Biochemist: The target is a bacterial maturase, with this sequence: MKRLTSRKKFKAKLLALKEWLKANRTSPVPELMKTVVAKVRGHIAYYGVTDNSHGIGRYVHAVRLLLFKWLDRRGKRGSMTLEKFRQFLNKFPLPRPLILVNLFESR

The starting minibinder has this sequence: ENEADNYSREERRAVFEKNVGRAERLKDAKKVDKKEYIEVRAELAKVAPAVVDANPPETPEEILAMPDSLLKLHIELLIMDLEAALAQ

Modelled complex:
Amino acid sequence: MKRLTSRKKFKAKLLALKEWLKANRTSPVPELMKTVVAKVRGHIAYYGVTDNSHGIGRYVHAVRLLLFKWLDRRGKRGSMTLEKFRQFLNKFPLPRPLILVNLFESR
Amino acid sequence: ENEADNYSREERRAVFEKNVGRAERLKDAKKVDKKEYIEVRAELAKVAPAVVDANPPETPEEILAMPDSLLKLHIELLIMDLEAALAQ
């Protein structure tokens, strides 16, 4: 099974998001996160149809790493801490991929 | 089946809660015990394999090679995903 275009598109989408975040360094956080959530939701919807759960999980993870860097650079005076980032993601949660194995359901 | 289901579910929850707690302590430590984190991931994979698989670093080699500060961020994100999966 070949993932030829998925890998190239994956990398390109993350680079585009990275550059977009740089261009929007001073944007109001709620408005910026609306756009980020929409981008993530669109990615999940598109690849969820193709049964690519591993790639979707990896994409969402990468987006969170980019957001951490964006927050860390936005404020200049303070370093972003793990605690502050956890609070940020609780306030602005990203759509979850359908990595929705029932954790405690047994058969 | 009822007893087996309840017993298995309770055991899985116990493994989950124990190892999330271990992951939190590793994340909060001054220096991450990477060998312990490898074990923690293996235990969590028994009860939440899809969540663990979506959260790099995946291999012992990657974990051992990763700087502590970056590894702690990955551990935090894994914990958040585990807790989100539990809450749905």

Structural biologist: Every structure and binding outcome we discuss is a computational prediction, not a measurement.

Biochemist: The first candidate changes binder arginine 9 to lysine. Will the target be bound less tightly?

Structural biologist: No, it is predicted to be bound about equally tightly. Arg9, in the binder's first helix, rests against target Phe104, whereas lysine only grazes Phe104 and Ser106. Both side chains are long and positive, and the fuller contact seems to add little. The starting design remains the parent sequence, the best so far, from which the next candidate is made.

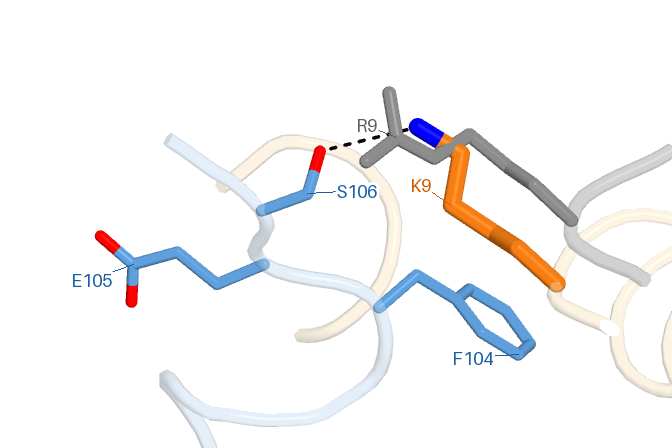
Binder arginine 9 to lysine, with the old side chain in gray, the new one in orange, and target Phe104, Glu105 and Ser106 in blue. Only one of the repeated predictions is pictured each time, with dashes for its possible hydrogen bonds; the discussion ignores those that don't recur across predictions.

Biochemist: What does glutamate 58 to aspartate do to target engagement?

Structural biologist: Engagement is predicted to be stronger. This binder loop residue forms a salt bridge with the target's Arg58 before and after, while binder Phe16 loses contact with target Leu103. Aspartate is one carbon shorter and may fit the loop more comfortably, though the contacts alone don't explain the gain. This candidate becomes the parent sequence.

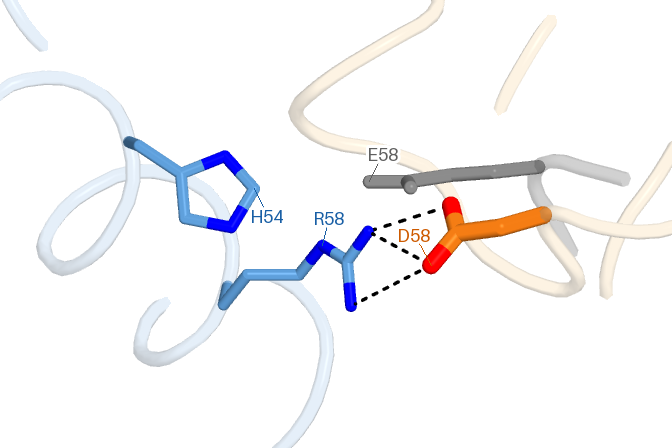
Binder glutamate 58 to aspartate, shown with target His54 and Arg58.

Biochemist: How should glutamine 88 to tryptophan compare with that parent sequence?

Structural biologist: Binding is expected to be impaired. Gln88, the binder's last residue, has no lasting partner on the target. Tryptophan reaches target Val101, and binder Phe16, Ala48 and Ala85 gain contact with target Leu103. Those additions don't account for a loss; perhaps the bulky ring is awkward to accommodate at the chain's end. Glutamine stays.

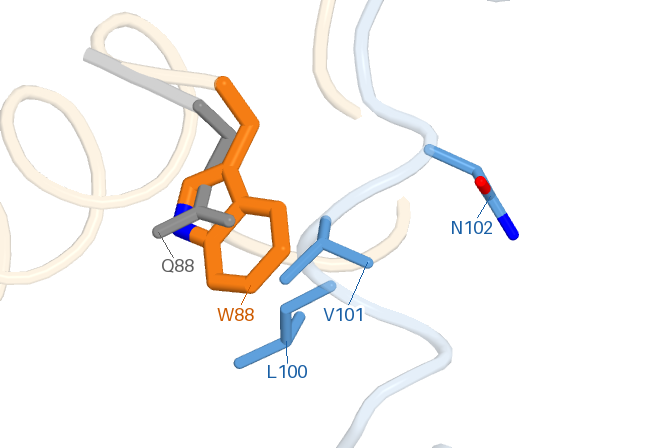
Binder glutamine 88 to tryptophan, beside target Leu100, Val101 and Asn102.

Biochemist: Does methionine 80 to aspartate loosen the hold on the target?

Structural biologist: Yes, the predicted hold is far looser. Met80, in the binder's fifth helix, lies against target Arg86 and Leu89. Aspartate instead forms salt bridges with target Arg64 and Arg96, and binder Arg12 gains a hydrogen bond to the backbone of target Leu103. The new pairings apparently cannot make up for methionine's nonpolar packing, and aspartate also tends to destabilize helices. The replacement is dropped.

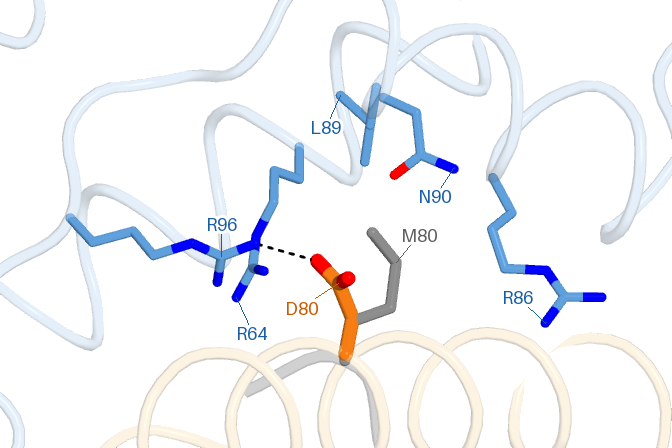
Binder methionine 80 to aspartate, among target Arg64, Arg86, Leu89, Asn90 and Arg96.

Biochemist: What do you predict for engagement with leucine 73 to tryptophan?

Structural biologist: The prediction is much weaker engagement. Leu73, also in the fifth helix, nestles into a hydrophobic patch formed by target Leu65, Phe68, Leu82 and Phe85. With tryptophan, the binder cannot be placed reliably, so I have no new contacts to describe. I infer that the double ring is too large for the space. Leucine stays.

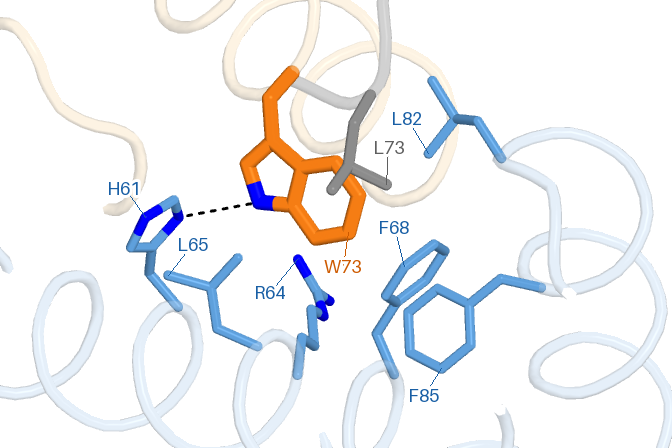
Binder leucine 73 to tryptophan, with target His61, Arg64, Leu65, Phe68, Leu82 and Phe85.

Biochemist: Where does histidine 74 to tyrosine stand relative to the parent sequence?

Structural biologist: Its computed binding is severely impaired. His74, in the binder's fifth helix, touches target His61 and Leu65 and makes a hydrogen bond to His61. Tyrosine still touches both but loses the bond, and binder Arg9 comes away from target Phe104. Histidine probably puts a ring nitrogen where tyrosine's more distant hydroxyl cannot substitute, so histidine is kept.

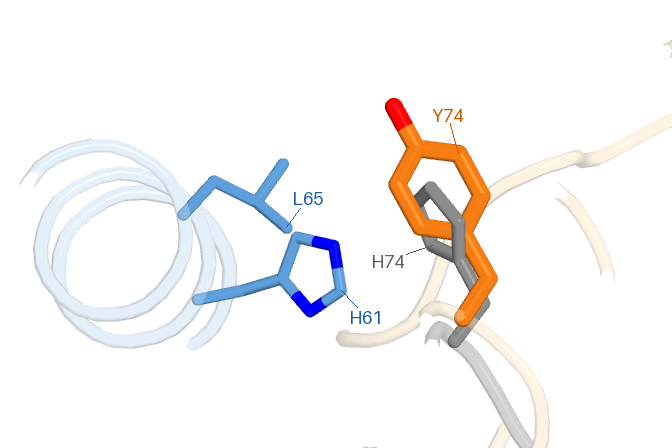
Binder histidine 74 to tyrosine, next to target His61 and Leu65.

Biochemist: Will binding be less tight after lysine 72 to arginine?

Structural biologist: No, it is modelled as about equally tight. Either side chain at this fifth-helix position merely brushes target Leu82. Elsewhere, binder Phe16 regains target Leu103, binder His74 loses target Leu65, and binder Lys27 approaches the similarly positive target Arg86. Preserving the charge at the edge of the interface seems to matter little either way. The parent sequence is unchanged.

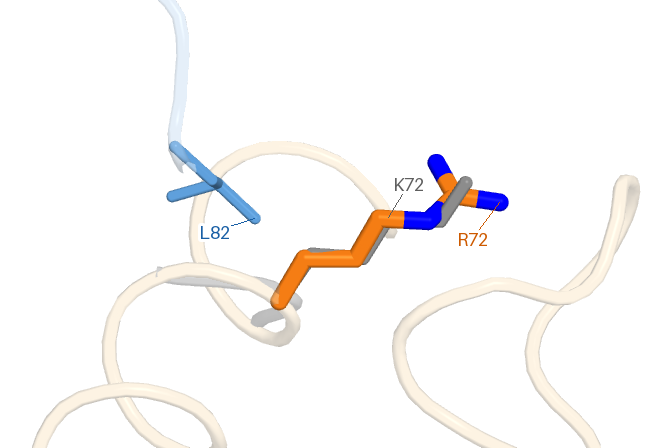
Binder lysine 72 to arginine, near target Leu82.

Biochemist: What is the consequence of glutamine 88 to asparagine for engagement?

Structural biologist: Probably little or none, according to the prediction. Where the terminal glutamine has no settled contact, the shorter amide meets target Asn102, and binder Phe16 and Ala85 pick up target Leu103. Chain ends are often mobile, which may be why a contact there brings no clear benefit. The replacement isn't carried forward.

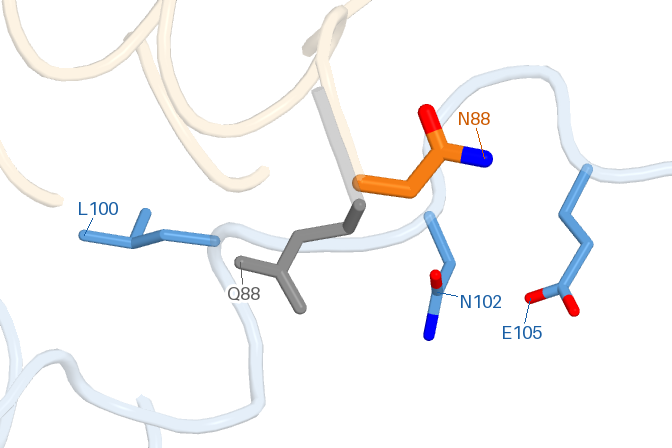
Binder glutamine 88 to asparagine, with target Leu100, Asn102 and Glu105.

Biochemist: Give me the expected outcome of leucine 77 to phenylalanine against the parent sequence.

Structural biologist: Binding is expected to be impaired. Leu77, in the binder's fifth helix, sits against target His61 and Arg64. Phenylalanine keeps those and also reaches target Leu65 and Phe85. However, binder Leu73 loses target Phe85, binder His74 loses target Leu65, and binder Met80 loses target Leu89. The ring seems to make its contacts by displacing its neighbours. Leucine is retained.

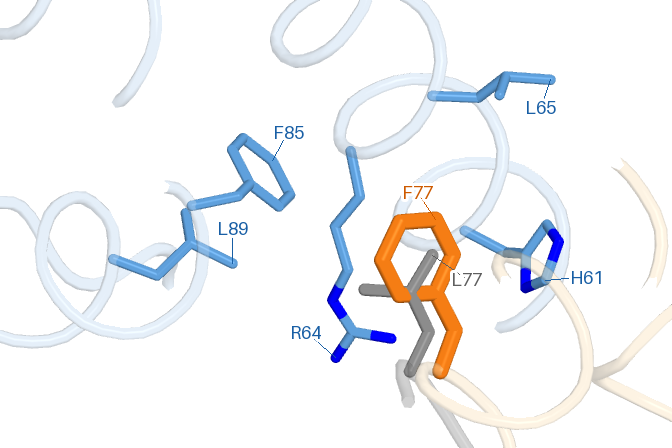
Binder leucine 77 to phenylalanine, among target His61, Arg64, Leu65, Phe85 and Leu89.

Biochemist: Is the target held less tightly with aspartate 58 to tyrosine?

Structural biologist: Yes, far less tightly in the prediction. The loop's salt bridge to target Arg58 gives way to a ring lying against target His54 and Arg58, and binder Pro56 loses its own contact with that arginine. The charge is gone, but the effect on proline suggests that bulk disturbs how the loop sits. Aspartate stays.

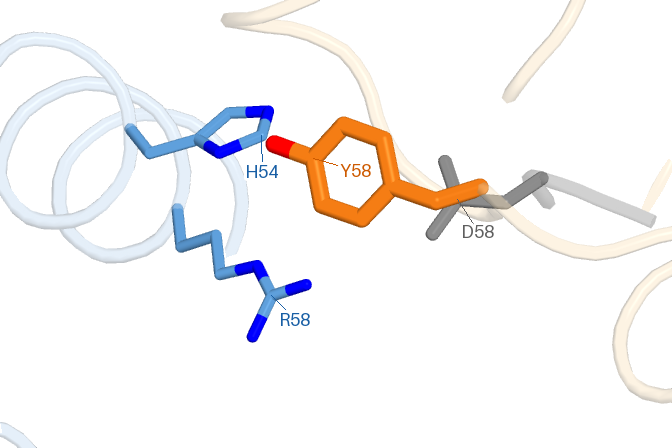
Binder aspartate 58 to tyrosine, beside target His54 and Arg58.

Biochemist: And how does engagement respond to aspartate 58 to phenylalanine?

Structural biologist: It is predicted to be much weaker. Aspartate pairs with target Arg58, whereas this candidate yields no trustworthy arrangement of the complex, so its contacts can't be read. Since tyrosine and phenylalanine both fare badly, I suspect that this loop position has trouble accepting a large ring, with or without a hydroxyl. The parent sequence stands.

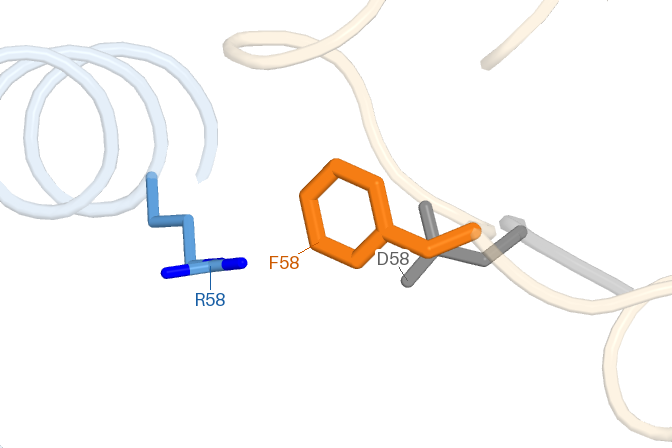
Binder aspartate 58 to phenylalanine, shown with target Arg58.

Biochemist: How does leucine 73 to tyrosine compare with the parent sequence?

Structural biologist: Predicted binding is greatly impaired. Leucine fits among target Leu65, Phe68, Leu82 and Phe85, but with tyrosine the binder's position on the target becomes uncertain. As with tryptophan, a large, flat side chain probably suits this patch poorly, and burying a hydroxyl could add to the cost. Leucine stays again.

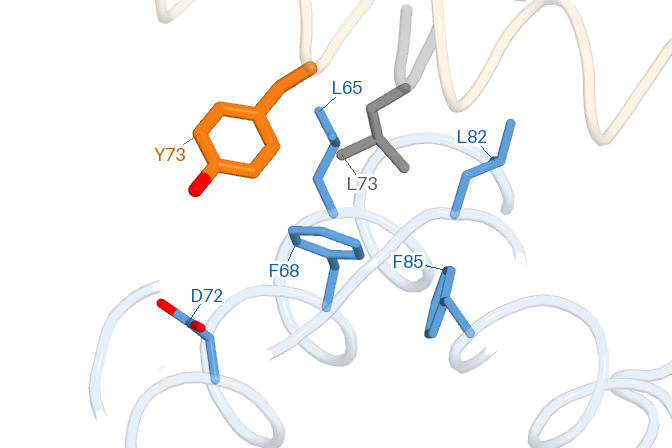
Binder leucine 73 to tyrosine, with target Leu65, Phe68, Asp72, Leu82 and Phe85.

Biochemist: Will the target be bound less tightly after phenylalanine 16 to isoleucine?

Structural biologist: No, it is predicted to be bound more tightly. Both side chains reach from the binder's first helix to target Phe104. With isoleucine, binder Glu24 gains a salt bridge to target Arg86, and binder Ala48 and Ala54 meet target Leu103 and Leu100, respectively. Binder Asp53 loses its hydrogen bond to target His54. The smaller hydrophobic residue may let the surrounding surfaces settle closer. This is the new parent sequence.

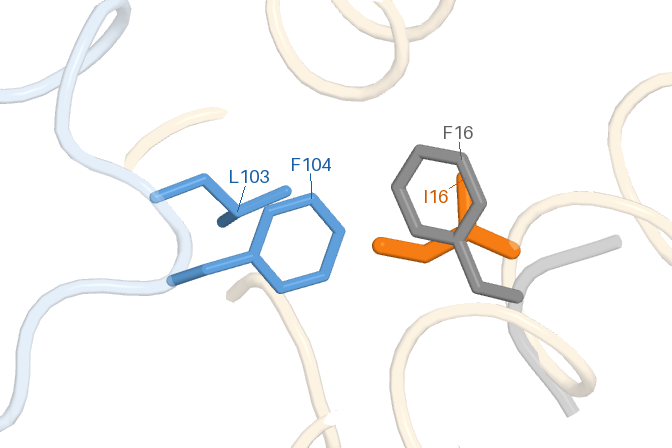
Binder phenylalanine 16 to isoleucine, next to target Leu103 and Phe104.

Biochemist: Predict what glutamate 76 to leucine means for engagement.

Structural biologist: Stronger engagement is expected. Glu76, in the binder's fifth helix, touches target Leu82 and forms a salt bridge with target Arg86. Leucine gives up that bridge but lies against both residues. A nonpolar side chain plausibly suits Leu82 and the carbon stretch of the arginine better, and salt bridges near solvent often contribute little. This replacement joins the parent sequence.

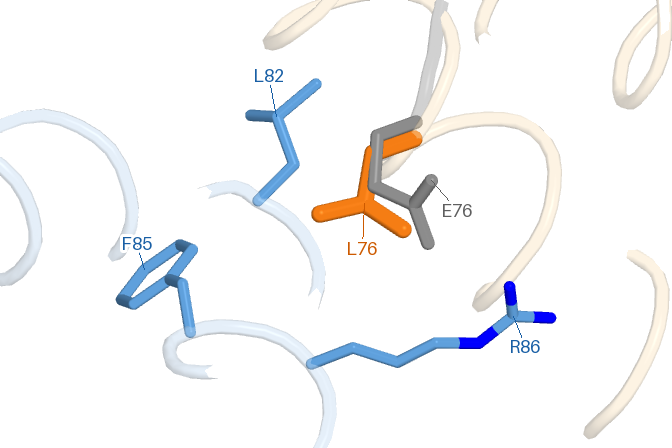
Binder glutamate 76 to leucine, beside target Leu82, Phe85 and Arg86.

Biochemist: Against this parent sequence, what is expected of glutamine 88 to asparagine?

Structural biologist: Computed binding is comparable. The binder's terminal glutamine now touches target Val101. Asparagine keeps that contact and adds hydrogen bonds to the Val101 backbone and to target Asn102. Such bonds may simply replace ones made with water, which would fit this replacement being neutral in both settings. Glutamine is kept.

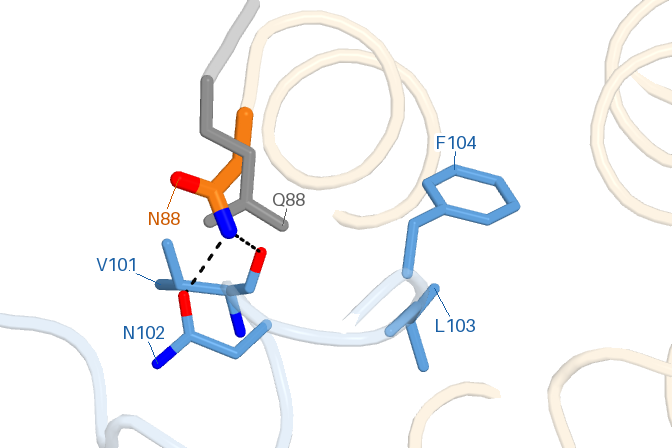
Binder glutamine 88 to asparagine, with target Val101, Asn102, Leu103 and Phe104.

Biochemist: Does aspartate 58 to asparagine make binding less tight?

Structural biologist: No, it is predicted to be about as tight. The salt bridge to target Arg58 dwindles to a glancing contact, while binder Asn55 settles against target His61. Asparagine is uncharged but close to aspartate in size, which suggests that the aromatic replacements here suffer more from bulk than from lost charge. Aspartate remains.

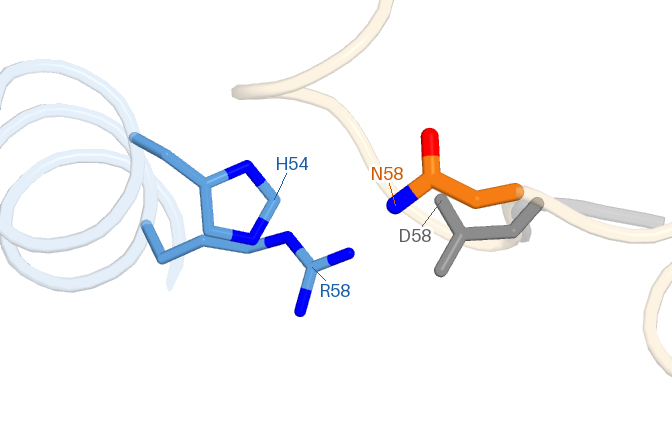
Binder aspartate 58 to asparagine, near target His54 and Arg58.

Biochemist: Which candidate is best overall?

Structural biologist: The one combining glutamate 58 to aspartate, phenylalanine 16 to isoleucine and glutamate 76 to leucine. Its predicted binding is far better than the starting design's, and its interface is modelled with confidence. Its sequence is: ENEADNYSREERRAVIEKNVGRAERLKDAKKVDKKEYIEVRAELAKVAPAVVDANPPDTPEEILAMPDSLLKLHILLLIMDLEAALAQ

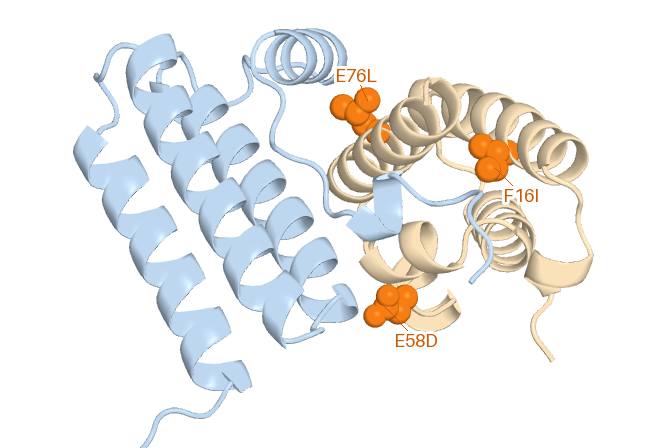
The whole final complex, with the target in pale blue, the binder in pale orange, and the changed side chains Ile16, Asp58 and Leu76 as orange spheres.

Biochemist: So what does this target want from a binder?

Structural biologist: The predictions favor a fifth helix bearing medium-sized nonpolar side chains. Binder Leu73 fills the patch of target Leu65, Phe68, Leu82 and Phe85. Binder Leu76 and Met80 cover target Leu82, Arg86 and Leu89 between them, and binder Leu77 lies along target His61, Arg64 and Leu65. Beside these, binder His74 supplies a hydrogen bond to target His61. Binder Asp81 pairs with target Arg64, though no candidate tests its importance.

Away from that helix, they favor isoleucine over phenylalanine at binder position 16, against target Phe104, and a short polar residue, aspartate or asparagine, at binder position 58, facing target Arg58. Conservative replacements at binder positions 9, 72 and 88 make little predicted difference.

The predictions argue against aromatic rings at binder positions 58, 73 and 77, tyrosine at 74, aspartate at 80 and tryptophan at 88. Extra contacts alone don't ensure better predicted binding: the favored side chains appear to be those that fit their space and leave their neighbours well seated.